# Side-chain replacements in a minibinder against a fungal cytochrome P450

The target is a cytochrome P450 from *Rhizophagus irregularis*.

Target sequence: MDLLLGGTLTTVITLSAIVYYLGHNPKVQKRMVQELDDVLGSDRDSNITIDQVIKLEYTDAIFKEASRLFPTIPVNLRTNAEPNEIAGYKFPAKTQFFIDVERIHRSPDYWTDPDTFNPDRWLNKSDTKMYSSYYQFGGGARECPGKKMALAEVKTLIALLYRNYDIELVDKVSPFNYNYDFINIVQGLEIKIKPRN

Starting binder: MKKRTLKGKYKGLDFEVEIRKDDDGDWYISFDADFDDDPDDDDYQIALAFGFKFLFALVKLISGKKSDDEILKELKDFLDG

This is the structural model for those sequences.
């Protein structure tokens, strides 16, 4: 049974956020499922190929949006190799900077309607300001080397789950800007599972 | 099927899983990890990983045309193994 989950805990956190946000956004879930049908075809027992996973653009946008709102590493640590200046303050080399990823990902300076789960924001590839403020896998020289694998693994797991089943949250009344506490996502979250027809 | 509480352990963390099936044949599942006094980030991630492992196990068993009792037995075996 362990073959269905990837080997990284980052994958599981992101998958949990996706299930949570899809449960609170049924129109997004419906559109994602339509993409699964269009790309994977009508034989819902067929194997899912890498070429098919690459074509799941809306599912990719959902991954990015869930990761924006629920980043795996909410605070990132960086050290400058050279003296630098930030906001008019000069810093010597080897200064440690704490990057508040959670706050950057929700800043209205970079994101329209920053607290809203809206995967459509990722479908416009020309918005470089938005992409430069996305820190889910780190940024710059420290970007996570497993980014491509984690994305493919999560998209495959989502496809395996949602192509055959409608997945619903029993409690749909919780506020959209809910607590990032992992306990709130795991503890007491009741899921309804029914076959698609 | 009446609500059943299944208990298990995964990587040192104790779990309770509640599972039931309504009259329409829809399955309901929820997870509670038993965190000791001071859980860390690894404990939360273990809980999430187990929750999804169990969810995928359940989904696979439902698709296999097994009886409810057979599914529950295999889920208990999954929790014990």
């Amino acid at each position: 049974m362990d073959l269905l989950l990837g080997g990284t805990l980052t994958t599981v956190i992101t998958l949990s956020a996706i299930v949570y946000y899809l449960g609170h956004n049924p129109k997004v879930q419906k559109r994602m499922v339509q993409e699964l049908d269009d790309v994977l075809g009508s034989d819902r027992d067929s194997n899912i190929t890498i070429d098919q996973v690459i074509k799941l653009e809306y599912t990719d946008a959902i991954f990015k949006e869930a990761s924006r709102l629920f980043p795996t590493i909410p605070v990132n640590l960086r050290t400058n190799a050279e003296p630098n200046e930030i906001a008019g303050y000069k810093f010597p080399a080897k200064t440690q900077f704490f990057i508040d990823v959670e706050r950057i990902h929700r800043s209205p300076d970079y994101w329209t309607d920053p607290d809203t789960f809206n995967p459509d924001r990722w479908l416009n590839k020309s918005d470089t300001k938005m992409y430069s403020s996305y820190y889910q896998f780190g940024g710059g020289a420290r970007e996570c080397p497993g980014k491509k694998m984690a994305l493919a693994e999560v998209k495959t797991l989502i496809a395996l789950l949602y192509r055959n089943y409608d997945i619903e949250l029993v409690d749909k009344v919780s506020p959209f800007n809910y607590n990032y506490d992992f306990i709130n996502i795991v503890q007491g979250l009741e899921i309804k599972i029914k076959p698609r027809n | 099927m009446k609500k059943r509480t299944l208990k298990g352990k995964y990587k040192g963390l104790d779990f309770e899983v509640e599972i039931r099936k309504d009259d329409d044949g829809d399955w309901y599942i929820s997870f509670d990890a038993d965190f000791d006094d001071d859980p860390d980030d690894d404990d939360y991630q273990i809980a999430l990983a187990f929750g999804f492992k169990f969810l995928f196990a359940l989904v696979k068993l439902i698709s296999g045309k097994k009886s409810d009792d057979e599914i529950l037995k295999e889920l208990k075996d999954f929790l014990d193994g």

All structures and effects on binding described here are computed, and none has been checked by experiment.

## 1. Position 48

The first variant has asparagine in place of Leu48, a binder helix residue lying against target Ile13 and Val186. Predicted binding is improved, and this becomes the parent. Asn48 touches target Val12 and hydrogen-bonds to Ser16, Asn184 and the Ile185 backbone. It probably fits this partly polar spot better than leucine, whether through shape or hydrogen bonding.

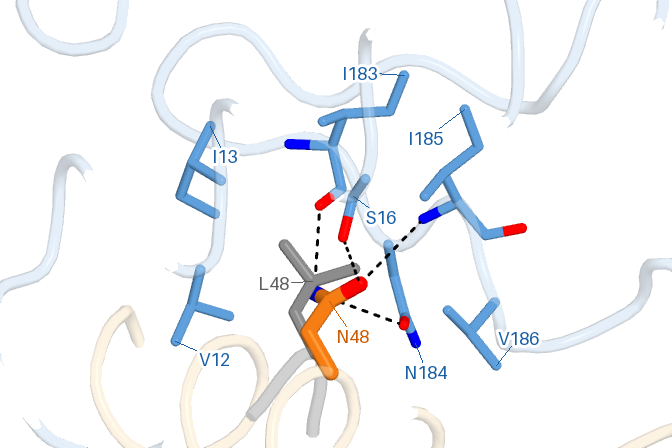
Asparagine (orange) in place of Leu48 (gray), with target residues including Ser16, Asn184 and Ile185 in blue. Dashes in these pictures mark polar contacts in a single prediction; the description keeps to bonds found in a majority of the models.

## 2. Positions 29, 31 and 49

Glutamine goes in place of Ile29, methionine in place of Phe31 and leucine in place of Ala49. The first two sit on the binder strand that pairs with the target, touching its Ile193 and Val186 respectively; Ala49 grazes target Val12. The variant ranks far lower. The binder shifts, Met31 reaches target Val19, Leu189 and Ile191, Gln29 keeps only its backbone pairing, and Leu49 has no lasting partner. Altered strand pairing may be responsible.

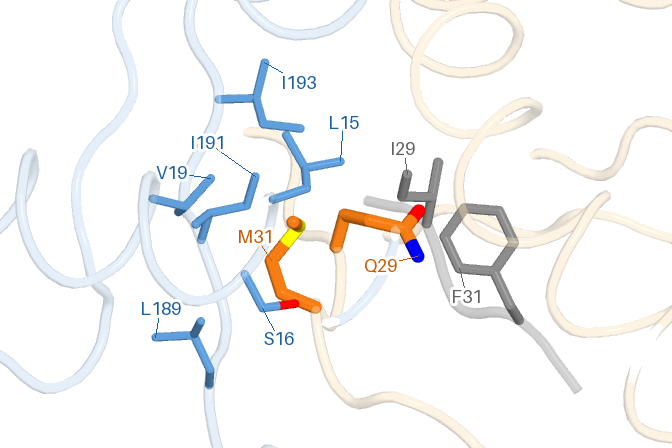
Methionine in place of Phe31 and glutamine in place of Ile29 near target Leu189 and Ile191, with the parent superposed on the new pose.

## 3. Position 52

Tyrosine in place of Phe52 adds a hydroxyl to a ring resting on target Leu15, Ser16 and Val19. Predicted binding is reduced. Tyr52 gives up Val19 for target Ile185 and Val186, and the hydroxyl is probably awkward in this largely nonpolar patch.

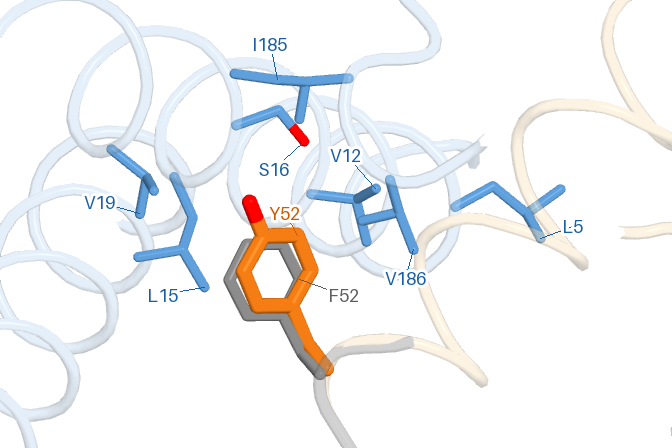
Tyrosine in place of Phe52, beside target Leu15, Ser16 and Val19.

## 4. Positions 29, 35, 45 and 60

This variant has asparagine in place of Ile29, tyrosine in place of Phe35, valine in place of Gln45 and threonine in place of Lys60. Ile29 touches target Ile193 and Phe35 target Gln187, while the other two only brush the target. It ranks far lower and cannot be placed reliably, so there are no contacts to explain the loss.

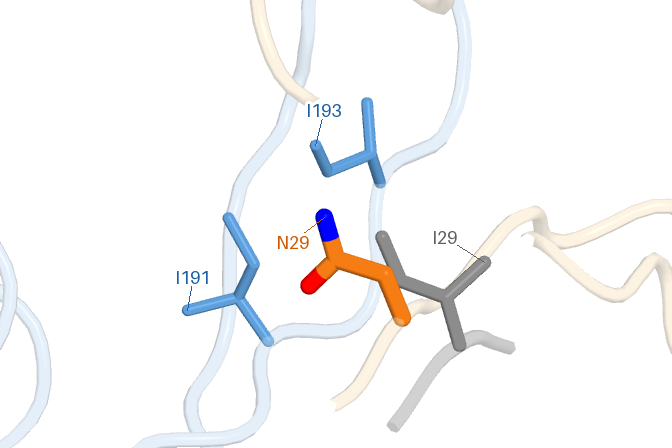
Asparagine in place of Ile29, with target Ile191 and Ile193.

## 5. Positions 31, 51 and 56

Here we have leucine in place of Phe31, lysine in place of Gly51 and tyrosine in place of Phe56. Phe31 and, marginally, Gly51 meet target Val186, while Phe56 contacts target Met1, Leu157 and Leu161. The result is a poorer predicted binder. Leu31 moves to target Leu189 and Ile191, Tyr56 lies against target Leu5, Leu157 and Leu160, and Lys51 finds no consistent partner. A hydroxyl among leucines or the added charge could be costly.

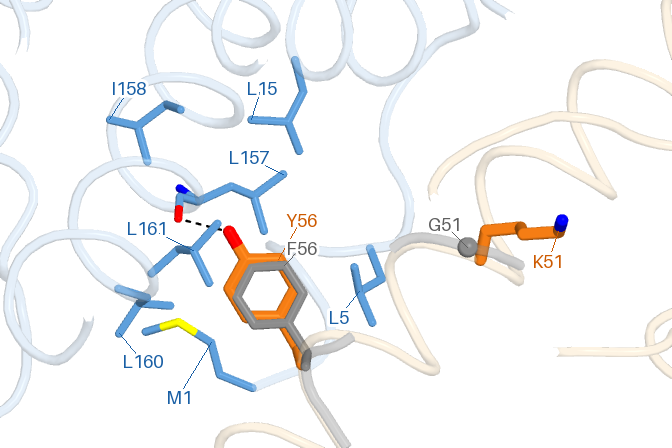
Tyrosine in place of Phe56 and lysine in place of Gly51, with target Leu5, Leu157 and Leu160.

## 6. Position 56

Isoleucine in place of Phe56 removes the ring that touches target Met1, Leu157 and Leu161. Predicted binding is essentially unchanged, and the parent stays. Ile56 still reaches target Met1 and Leu161, suggesting that an aliphatic side chain is enough.

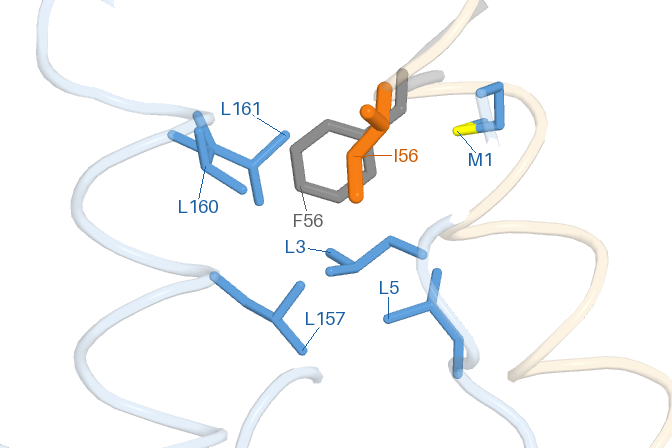
Isoleucine in place of Phe56, near target Met1, Leu157 and Leu161.

## 7. Positions 27, 35, 56 and 63

The replacements are aspartate in place of Trp27, serine in place of Phe35, tyrosine in place of Phe56 and arginine in place of Ser63. Trp27 pairs with the backbone of target Ile193, the phenylalanines cover target Gln187 and the Leu157 patch, and Ser63 grazes target Tyr165. Predicted binding is greatly reduced. No trustworthy binding geometry emerges, leaving the cause unresolved.

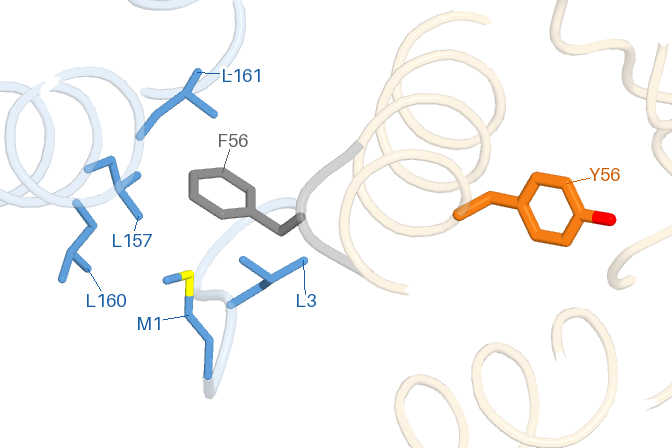
Tyrosine in place of Phe56, superposed on the parent's pose near target Leu157 and Leu161.

## 8. Positions 26, 29 and 52

Next come asparagine in place of Asp26, valine in place of Ile29 and methionine in place of Phe52. Asp26 forms a salt bridge with target Lys192, Ile29 touches target Ile193, and Phe52 sits on the target helix around Ser16. The variant ranks higher and becomes the parent. Met52 keeps the ring's partners and adds target Val12, Asn26 loses the salt bridge, and Val29 retains only backbone pairing. Methionine's flexibility may suit the helix surface, although its contribution is not isolated.

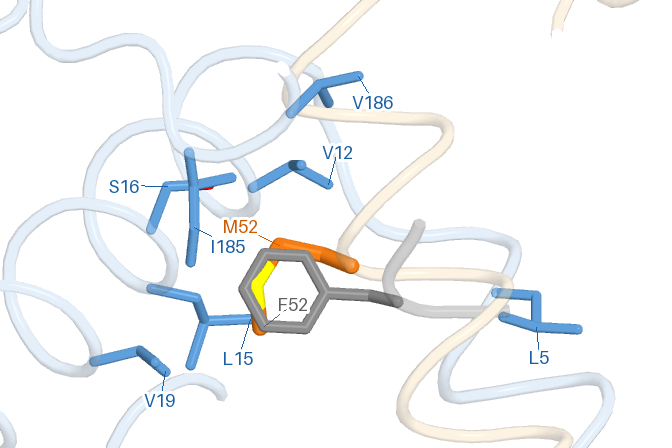
Methionine in place of Phe52, with target Val12, Leu15, Ser16 and Val19.

## 9. Positions 11, 41, 45 and 56

This variant carries histidine in place of Lys11, arginine in place of Asp41, leucine in place of Gln45 and isoleucine in place of Phe56. Lys11 has no regular target partner; Asp41 touches target Phe182, Gln45 target Leu9 and Ile13, and Phe56 target Leu157 and Leu161. It is a better predicted binder, and all four replacements carry forward.

Arg41 forms a salt bridge with target Glu102, hydrogen-bonds to the backbone of Pro71 and Thr72, and lies against Pro74 and Tyr180. Leu45 meets target Ile13 and Phe70, and Ile56 target Leu15 and Leu157. Since His11 stays unengaged and Ile56 alone was neutral in the earlier parent, Arg41 and Leu45 are the likelier contributors.

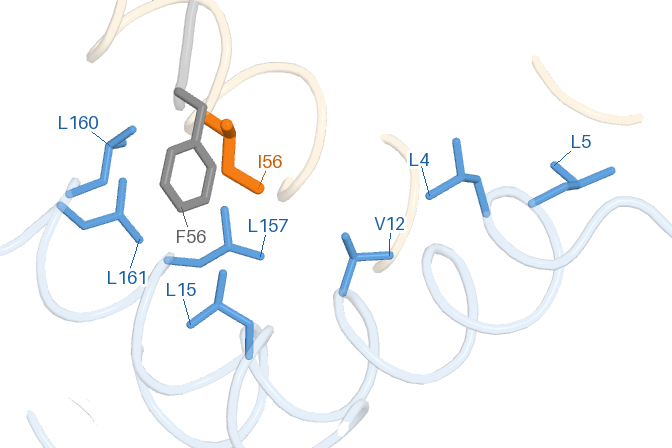
Isoleucine in place of Phe56, with target Leu15, Leu157 and Leu161.

## 10. Position 48

Isoleucine in place of Asn48 removes an amide that touches target Ser16 and bonds to the backbone of Ile183 and Ile185. The replacement is predicted to be about neutral, so the parent keeps asparagine. Ile48 nestles against target Phe182, Ile183 and Val186, and the binder strand gains backbone hydrogen bonds, which may offset the lost polar contacts.

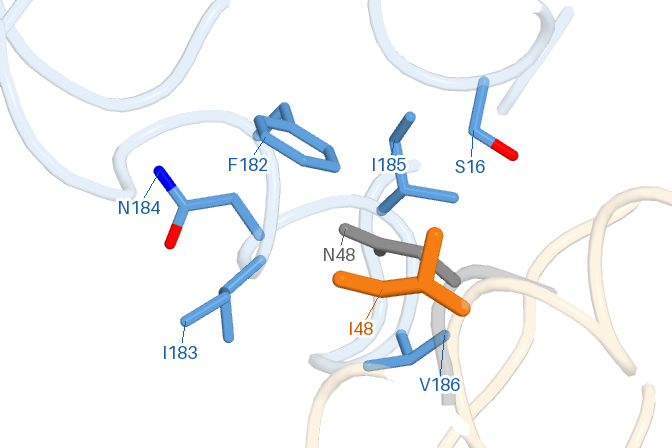
Isoleucine in place of Asn48, beside target Phe182, Ile183 and Val186.

## 11. Positions 28, 51 and 62

Threonine goes in place of Tyr28, lysine in place of Gly51 and leucine in place of Ile62. Tyr28 lies across target Glu190 and Lys192, Gly51 skims target Ile185, and Ile62 touches target Tyr165. The variant ranks far lower. Leu62 keeps its partner and Lys51 bonds to the backbone of target Val186, but Thr28 no longer reaches Lys192. Losing the ring or crowding position 51 could explain the drop.

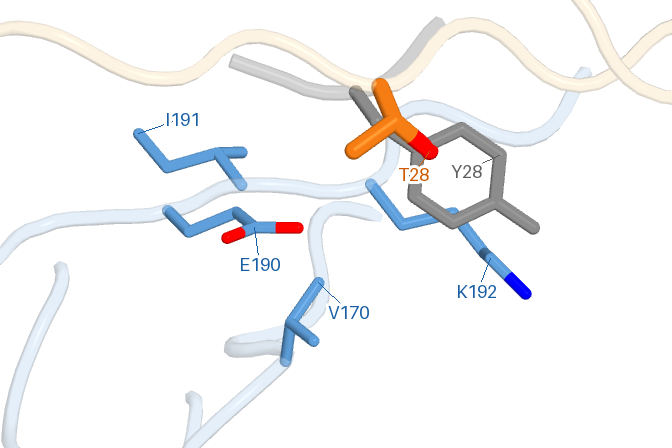
Threonine in place of Tyr28, with target Glu190 and Lys192.

## 12. Positions 15, 35, 44 and 52

Now we have isoleucine in place of Phe15, asparagine in place of Phe35, glycine in place of Tyr44 and tryptophan in place of Met52. The old residues contact target Val186, Gln187, Asp181 and the helix around Ser16, respectively. Predicted binding is sharply reduced. Trp52 hydrogen-bonds to target Ser16, but the binder shifts, Ile15 and Asn35 disengage, and Gly44 makes little contact. Stripping three rings from the target loop while adding bulk at position 52 probably spoils the fit.

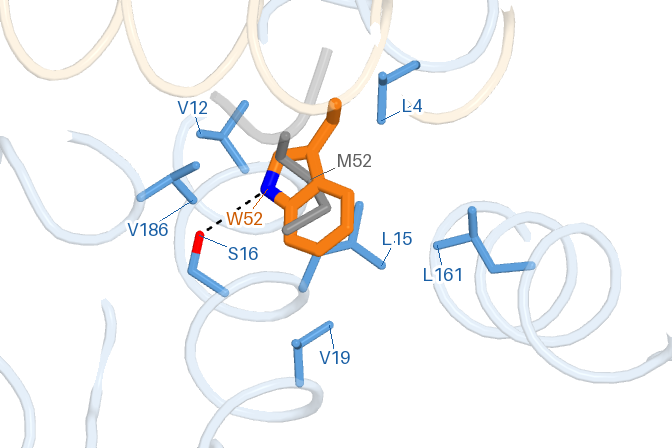
Tryptophan in place of Met52, with target Leu15, Ser16, Val19 and Leu161.

## 13. Position 44

Histidine in place of Tyr44 changes the ring next to target Asp181. The variant ranks about level with the parent and is not kept. His44 touches target Tyr180 and Phe182. Binder Asn48 gains a hydrogen bond while binder Arg41 loses its bonds to the target backbone, so the effects may cancel.

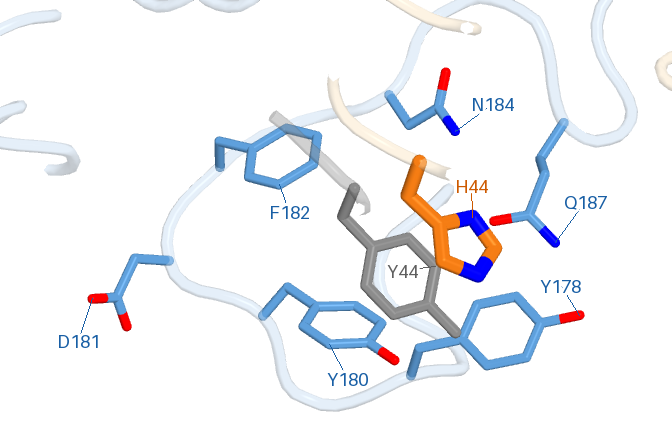
Histidine in place of Tyr44, near target Tyr180, Asp181 and Phe182.

## 14. Positions 26, 31, 41 and 52

This variant has valine in place of Asn26, tyrosine in place of Phe31, valine in place of Arg41 and lysine in place of Met52. Their target partners in the parent include Lys192, Val186, Glu102 and Val19, respectively. The combination is predicted to be strongly deleterious. The binder moves, Val41 cannot supply arginine's polar contacts, and Lys52 leaves most of the helix patch to pair with target Glu153. That new salt bridge apparently cannot repay the losses.

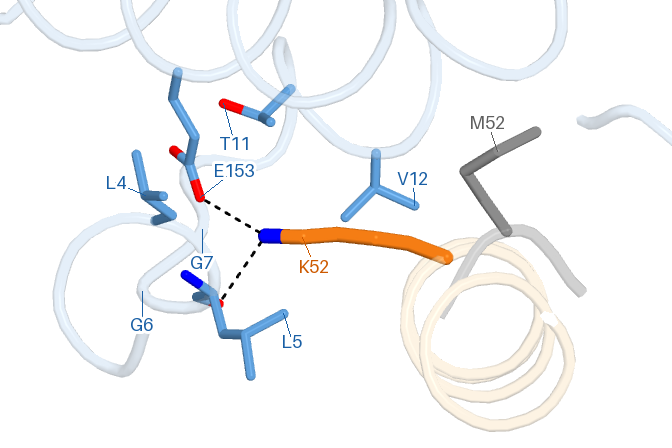
Lysine in place of Met52, with target Val12 and Glu153.

## 15. Positions 29, 31, 45 and 47

The replacements are asparagine in place of Val29, leucine in place of Phe31, tryptophan in place of Leu45 and serine in place of Ala47. Val29 pairs with target Ile191, Phe31 and Ala47 touch target Val186, and Leu45 meets target Ile13 and Phe70. This is a much poorer predicted binder. Its placement is too uncertain to interpret, though every variant with a polar residue at position 29 has ranked far lower.

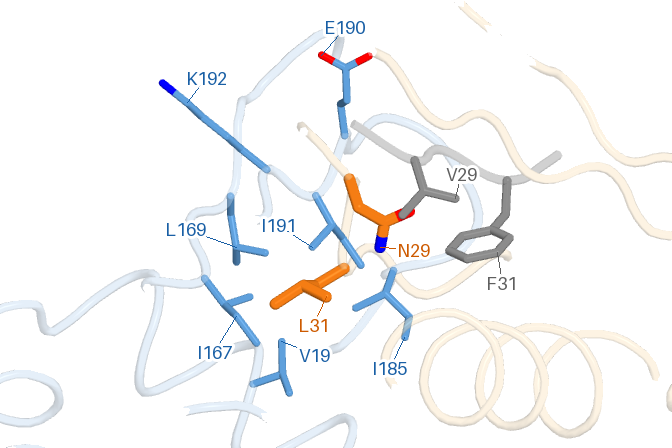
Leucine in place of Phe31 and asparagine in place of Val29, superposed on the parent's pose near target Val19 and Ile191.

## 16. Position 63

Valine in place of Ser63 removes a hydroxyl that hydrogen-bonds to target Tyr165. Predicted binding is greatly reduced. Val63 rests against target Asn164 and Tyr165 without hydrogen bonds, and distant binder Arg41 loses its salt bridge and bonds to the target backbone. Serine may therefore help seat the whole helix.

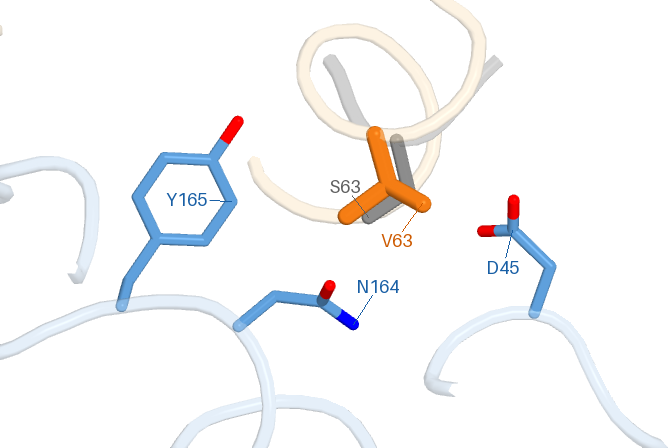
Valine in place of Ser63, beside target Asn164 and Tyr165.

## The resulting design

Variant 9 is the best overall, ranking far higher than the start. Its replacements are His11, Asn26, Val29, Arg41, Leu45, Asn48, Met52 and Ile56.

Final binder: MKKRTLKGKYHGLDFEVEIRKDDDGNWYVSFDADFDDDPDRDDYLIANAFGMKFLIALVKLISGKKSDDEILKELKDFLDG

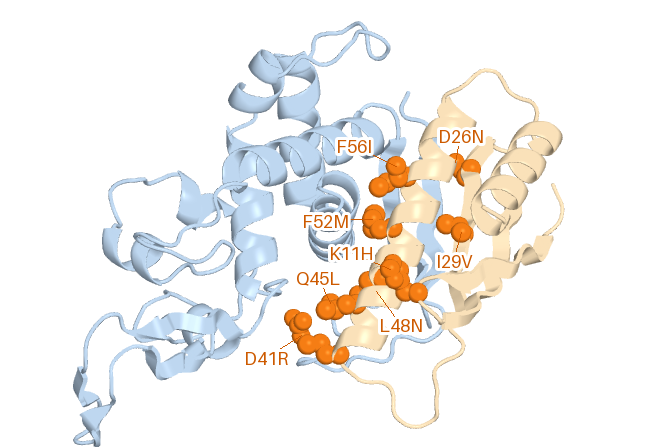
The final complex, with the target pale blue, the binder pale orange and side chains that differ from the start as orange spheres.

The predictions favor a binder strand paired with target Ile191 and Ile193, with a nonpolar residue at binder position 29 and rings retained at 28, 31 and 35. Along the binder helix, they favor arginine at 41 facing target Glu102, leucine at 45, methionine at 52, nonpolar residues at 55, 56 and 59, and serine at 63 facing target Tyr165. There is some latitude: asparagine or isoleucine at 48, tyrosine or histidine at 44, and phenylalanine or isoleucine at 56.

Single replacements argue against leucine at 48, tyrosine at 52 and especially valine at 63. Less certainly, because they appear only in combinations, the predictions disfavor polar residues at 29, lysine at 51, tryptophan or lysine at 52, and tyrosine at 56.